The target is a MORN repeat protein from Candidatus Cloacimonadota, possibly one domain of it: MLFIFIFSLAFGTAFAQNKSEEYLEVKTWKEPKNAVPFKELVLQDSIYLYKDKPFTGIAIERYPNGFLQRAATFVKGKQNGPMLMWYPDGSPQMSANFVNGYLQGRFLGWYNNGSVIYDLMINRGTYAGDNLFDEDASRASSEIEDREGEGPDNDQSQE

The starting design is a 67-residue minibinder: MSKKYLVDASFKTKSGKTGTLEFEIPESEVDNEFALYVLAYKRVVKEKGLNPKDVIVSIEVSPSKED

Predicted starting complex, target first:
């Protein structure tokens, strides 16, 4: 059973987290032995299934060179927790957070050399809680970095 | 007639400088949620002359009442 940890800064006001600390956490992130390939998930009615059951765990994607491209955290078939991405050389590209299928919390992006592209705190709030997009829009995030850096996501489409 | 996202942004720099900015982004200018947040972030950084290395931008987005 995968435990989901919500950092104490998850609710709404923590601007103080060190960018270098987050970069290092992504750079040194260790793939769990029970991670599954993202391609083995099946999306049905906005729920990701693994072997016909709502998936809880970590799904991964790799570049053809074998390095990690993406790691995404799921609880009962919805993204919940961190989503991390790397450039083909293994350097951190992005760290985002999801709650119940939608972006919420810190969203950091880096150039290949480790310089920060963006650092933002996403606050959807329960009162403002209309979904702006389909809950499955997380797969499109890799296209954003390509507009300024490089490295398109080449094996997922869900539109 | 056209749909827009309302953006309420605030920022805080490492030195403690703060500020706010409110603006709209037409729905037609973005294709997904990540693009929306990145565009909003870039608008704030450009408008306020901020350095990405020294700032965190807090962003709240809601649909505008246009219908």
């Amino acid at each position: 059973m995968l435990f989901i940890f919500i950092f104490s800064l998850a609710f709404g006001t923590a601007f103080a987290q060190n960018k270098s600390e987050e970069y290092l956490e992504v750079k040194t992130w260790k793939e769990p032995k029970n991670a599954v390939p993202f391609k083995e998930l099946v999306l049905q009615d906005s729920i990701y299934l693994y072997k016909d059951k709502p998936f809880t765990g970590i799904a991964i994607e790799r570049y053809p060179n074998g390095f990690l491209q993406r790691a995404a955290t799921f609880v009962k078939g919805k993204q919940n927790g961190p989503m991390l991405m790397w450039y083909p050389d293994g350097s951190p590209q992005m760290s985002a957070n999801f709650v119940n299928g939608y972006l919420q919390g810190r969203f950091l992006g880096w150039y290949n050399n480790g310089s920060v592209i963006y650092d933002l705190m996403i606050n959807r709030g329960t009162y403002a809680g209309d979904n702006l997009f389909d809950e499955d829009a997380s797969r499109a995030s890799s296209e954003i970095e390509d507009r300024e850096g490089e490295g398109p996501d080449n094996d997922q489409s869900q539109e | 007639m056209s749909k827009k996202y309302l953006v309420d942004a605030s920022f805080k720099t490492k030195s403690g400088k703060t500020g706010t900015l409110e603006f709209e982004i037409p729905e037609s200018e973005v294709d997904n949620e990540f693009a929306l947040y990145v565009l909003a972030y870039k608008r704030v950084v450009k408008e306020k002359g901020l350095n990405p290395k020294d700032v965190i931008v807090s962003i709240e987005v809601s649909p505008s009442k246009e219908d």

The site centres on a target strand running from I117 to N123. Binder strand 3 pairs with it, with V57 and I59 making backbone hydrogen bonds to target D119, M121 and N123. Binder helix 1 lies across a mostly hydrophobic face that includes target M94, F98, L103, F107, Y118 and L120, while binder strand 1 reaches target loop residues L132 and F133. All structures and binding changes here are computed, and none is confirmed by measurement. Each step alters the working design, the best one so far, and is judged against it.

We begin with K53E, in a binder loop where the lysine only grazes target K19 and S115. The modelled interface is plausibly more stable afterwards. The glutamate rests against target V116 and hydrogen-bonds to its backbone. A carboxylate can accept such a bond, which a lysine side chain cannot, and removing a positive charge near target K19 may also help. K53E enters the working design.

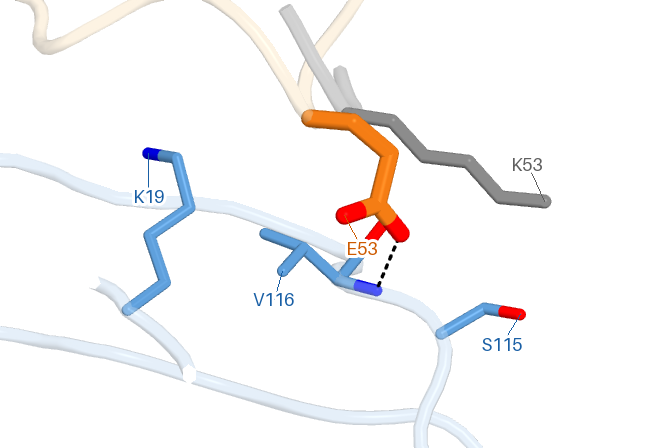
K53E with target K19, S115 and V116, showing the old side chain in gray, the new one in orange and target residues in blue. The close-ups each come from a single predicted structure, whose polar contacts are dashed; the text follows the consensus of the predictions, so the two can differ.

Next is A35V, in helix 1, where the alanine has no lasting contact with the target. The predicted effect on binding is neutral. Valine finds no steady partner either, so the added bulk seems to have nothing to act on. Alanine stays.

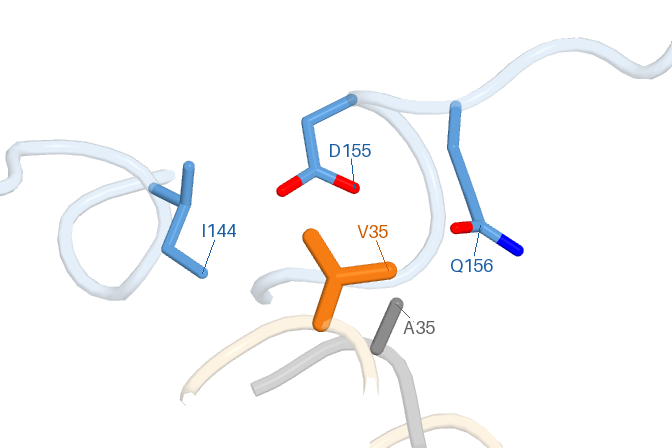
A35V with target I144, D155 and Q156.

Y41E replaces a helix 1 tyrosine that lies against target Y118, D119 and L120. The resulting binder is predicted to be far looser than the working design. The glutamate reaches only L120, the binder shifts, and its P52 loses touch with target V116. The likely cost is the loss of a broad ring, perhaps compounded by a negative charge near target D119. The replacement is dropped.

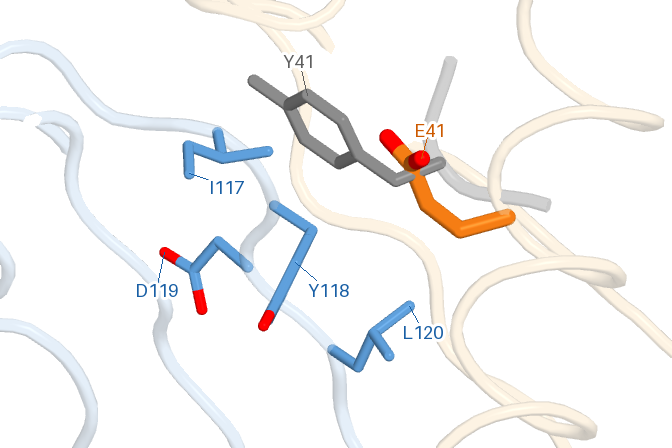
Y41E with target I117, Y118, D119 and L120.

Y41I puts a branched aliphatic side chain on that same stretch, Y118 to L120, in place of the tyrosine. The complex shows greatly impaired predicted binding. No reliable placement of the binder emerges, so we cannot read its contacts. Still, hydrophobicity alone seems insufficient: isoleucine, like glutamate, lacks the flat surface of a ring. Tyrosine is retained.

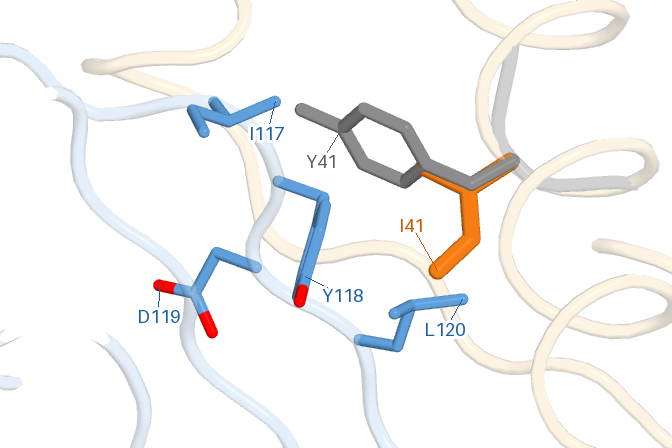
Y41I, superimposed on the earlier design's pose, with target I117, Y118, D119 and L120.

The binder is now changed by K42N in helix 1. This lysine forms a salt bridge with target E148 in the starting model, but has no steady partner in the working design. No net effect on binding is predicted. Asparagine also makes no lasting contact, which suggests the early salt bridge was not essential. K42 remains.

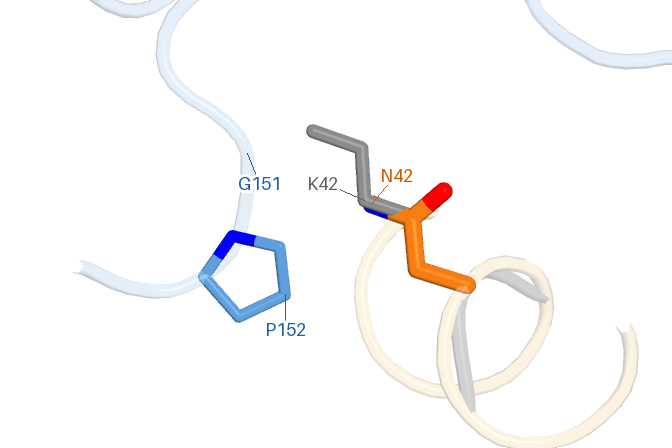
K42N with target G151 and P152, the old binder overlaid on the new pose.

F34P replaces a helix 1 ring that sits among target M83, M94, F98, L103 and F107. The modelled interface is plausibly as stable as before. Yet proline keeps only L103, the binder moves, and binder E33 and I56 lose their contacts with target L103 and F15, respectively. The contacts do not explain this tolerance, and they caution us against equating a well-surrounded residue with an indispensable one. F34P is not adopted.

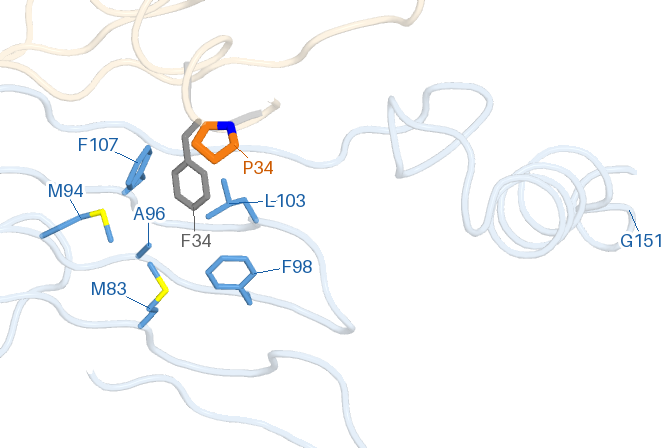
F34P with target M83, M94, A96, F98, L103, F107 and G151.

Consider N32F, at a loop asparagine that just brushes target F133. The predicted effect is a reduction in binding. The new ring lies against target R139 and E143, and binder Y5 and V61 gain contact with target Y127. However, Y5 loses target F133, and binder F34 loses target M83 and F98. The ring may be trading hydrophobic packing for a less suitable, charged surface. We keep the asparagine.

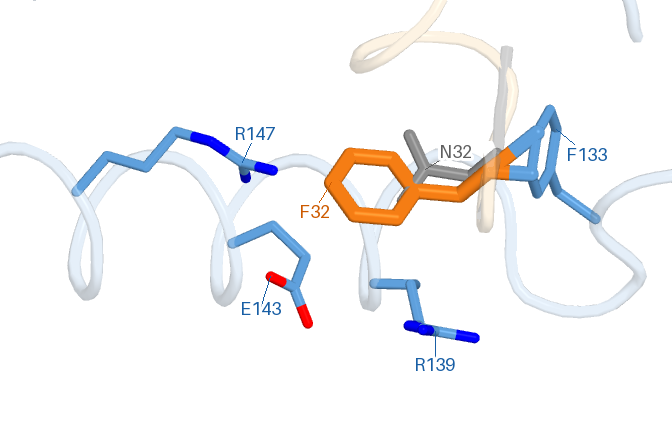
N32F with target F133, R139, E143 and R147, the old binder overlaid on the new pose.

The next step is F34L+P52Q. F34 occupies the hydrophobic patch around target M94 and F107, while loop residue P52 touches target V116 and makes a backbone hydrogen bond to target K19. This variant is expected to bind more loosely. Leucine keeps target M94, L103 and F107 and adds A140 and I144, but gives up M83 and F98. Glutamine instead meets target I117, hydrogen-bonding to its backbone. Binder S62 gains a backbone bond to target Y127, and binder V38 loses target F107. Since position 34 tolerates proline, loss of the rigid P52 is a reasonable suspect, but neither replacement is tested alone. Both are discarded.

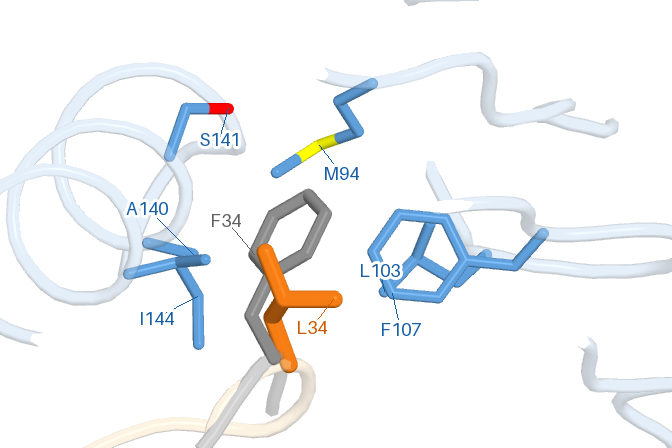
F34L with target M94, L103, F107, A140, S141 and I144, the old binder overlaid on the new pose.

K12R exchanges a strand 1 lysine that has only glancing contact with target F15. Predicted binding is unchanged. Arginine preserves both the charge and the marginal contact, so the target probably sees little difference. The lysine stays.

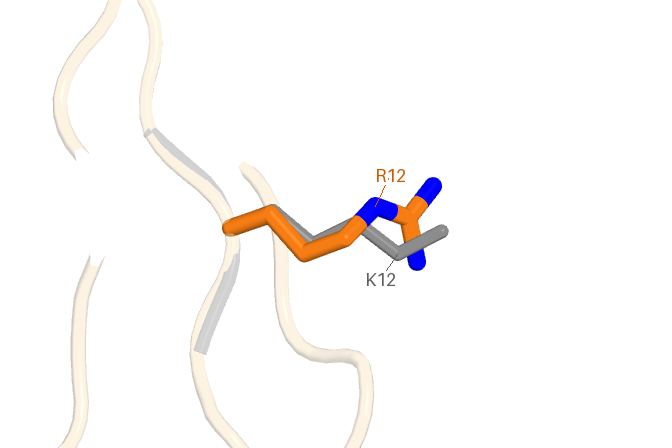
K12R, with the old binder overlaid on the new pose and no target residue near enough to draw.

I59V shortens a strand 3 side chain that touches target L120, at a position whose backbone bonds to target M121 and N123. What follows in the prediction is enhanced binding. Valine preserves all these interactions, so the contacts do not account for the gain. Both residues are beta-branched and suit a strand, and the smaller may simply fit more easily. I59V joins the working design.

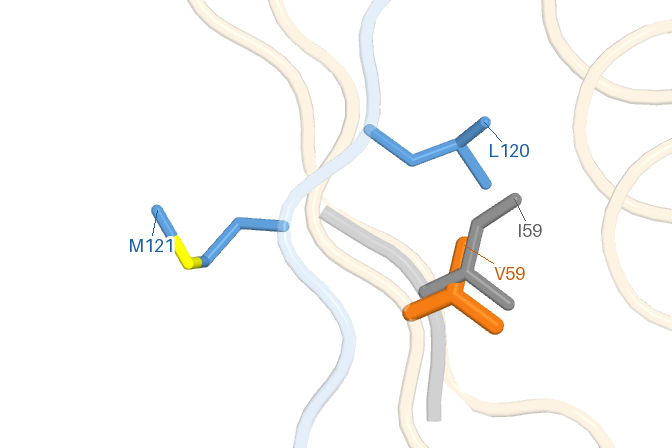
I59V with target L120 and M121.

Y5M replaces the strand 1 tyrosine that rests on target L132 and F133. The predicted interface is plausibly far less stable, and the binder cannot be placed with confidence. A flexible methionine may be a poor substitute for a rigid ring, whether against this target loop or within the binder's own fold. Y5 is kept.

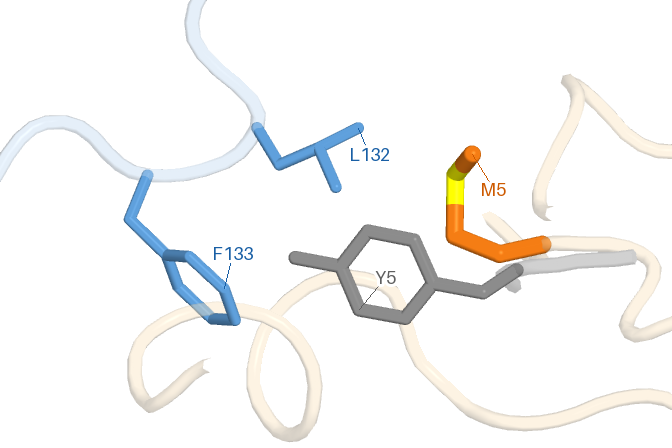
Y5M, superimposed on the earlier design's pose, with target L132 and F133.

In D31S+E53V, both positions lie in binder loops. D31 skims target F133, and E53 holds target V116 through packing and a hydrogen bond to its backbone. The computed effect is reduced binding. Serine has no steady contact, and valine only grazes target K19. Losing the V116 interaction is the likelier cause, in line with K53E, though D31S may contribute. Neither is carried forward.

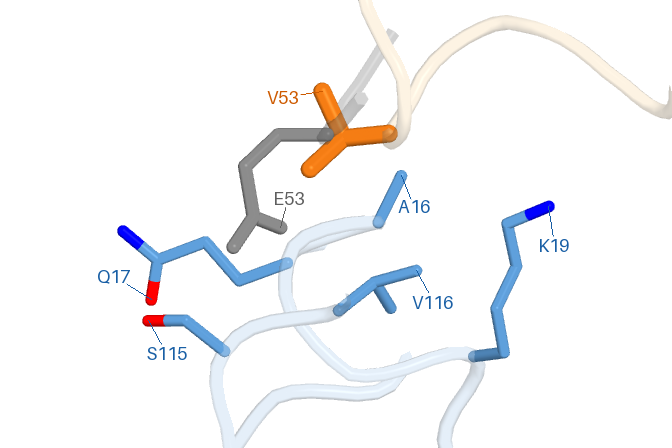
E53V with target A16, Q17, K19, S115 and V116.

Now take S58Y, where a strand 3 serine lightly touches target M121. The variant is predicted to bind about as tightly as the working design. Tyrosine settles against M121, but binder V59 loses target L120, so gain and loss may cancel. Serine remains.

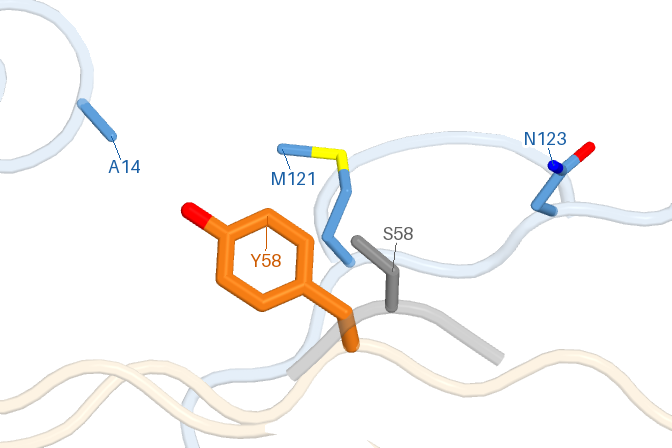
S58Y with target A14, M121 and N123.

K3I+Y41F combines a loop lysine that has no steady target contact with the tyrosine lying on target Y118, D119 and L120. The complex shows improved predicted binding. Isoleucine makes no lasting contact, and phenylalanine keeps the tyrosine's partners. Together with Y41E and Y41I, this suggests that the ring matters and its hydroxyl is dispensable. The contacts do not reveal which replacement brings the gain, and both enter the working design.

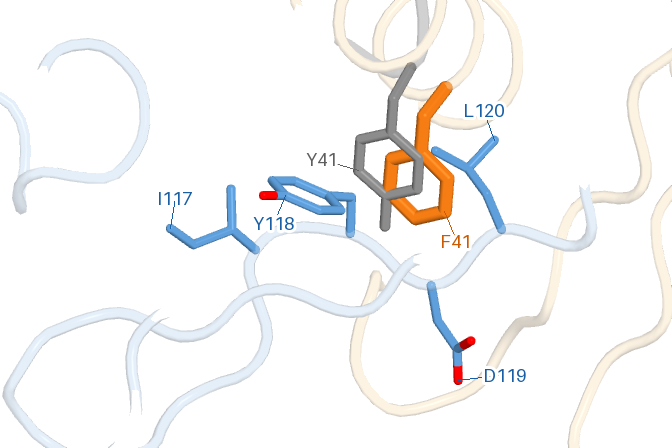
Y41F with target I117, Y118, D119 and L120.

Y5P changes the strand 1 tyrosine, which at this point touches target L132. Severe impairment of binding is predicted, with no trustworthy arrangement of the complex. Like methionine, proline removes the aromatic ring, and it also lacks the backbone NH that strands use for pairing. The tyrosine stays.

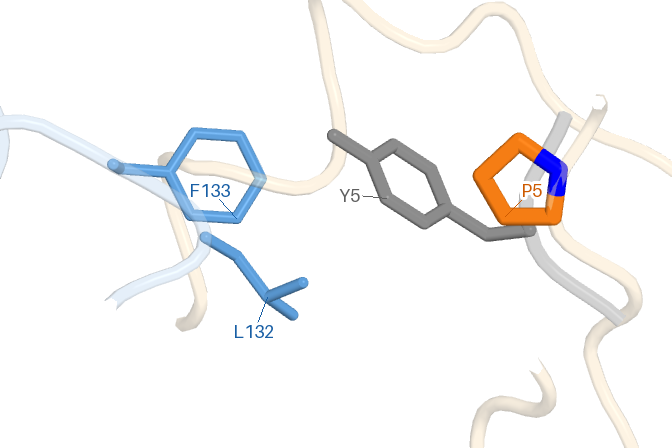
Y5P, superimposed on the earlier design's pose, with target L132 and F133.

E27R reverses the charge of a loop residue with no steady target contact. The modelled interface is plausibly about as stable as before. The binder shifts, its P63 picks up target L132, and the arginine lies against target R139. Repulsion between these like charges may offset the added packing. E27R is left out.

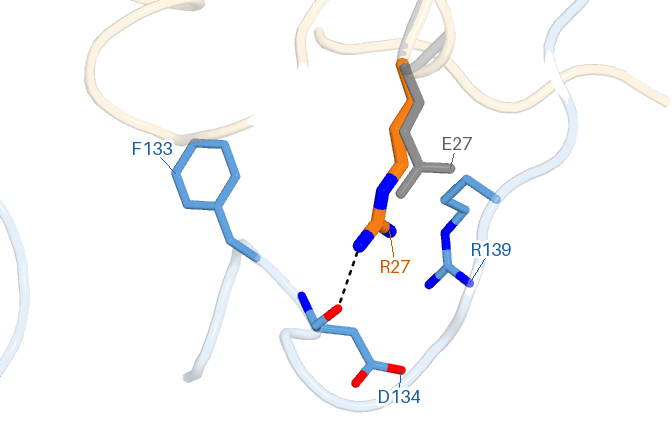
E27R with target F133, D134 and R139, the old binder overlaid on the new pose.

The best design overall carries K3I+Y41F+K53E+I59V. It is predicted to bind far better than the start, with a confidently modelled interface.

Its sequence is: MSIKYLVDASFKTKSGKTGTLEFEIPESEVDNEFALYVLAFKRVVKEKGLNPEDVIVSVEVSPSKED

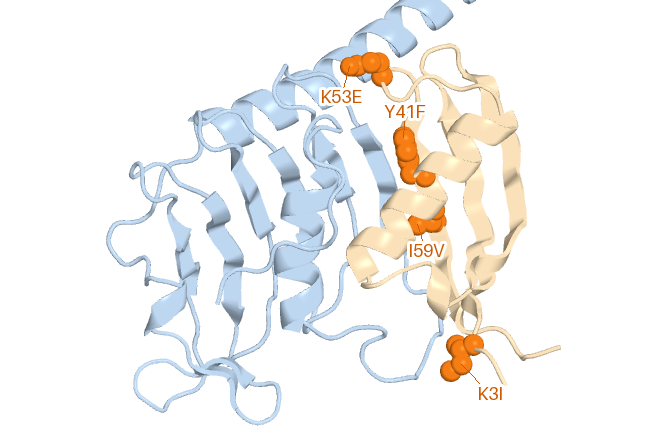
The final complex, with the target in pale blue, the binder in pale orange and side chains that differ from the start as orange spheres.

The predictions favor a binder that pairs its strand with target D119, M121 and N123 through positions 57 and 59, with valine preferred to isoleucine at 59. They favor an aromatic ring at binder position 41, over target Y118 to L120, and tyrosine at position 5, beside target L132. They also favor glutamate at 53, bonding to the backbone of target V116, and more tentatively proline at 52. Binder F34, Y37 and V38 cover the hydrophobic face around target F107, although 34 is more tolerant than its contacts imply.

The predictions argue most strongly against removing the ring at 5 or 41, and also against phenylalanine at 32. The single replacements tried at the peripheral binder positions 12, 27, 35, 42 and 58 bring no predicted gain, even where they add a contact.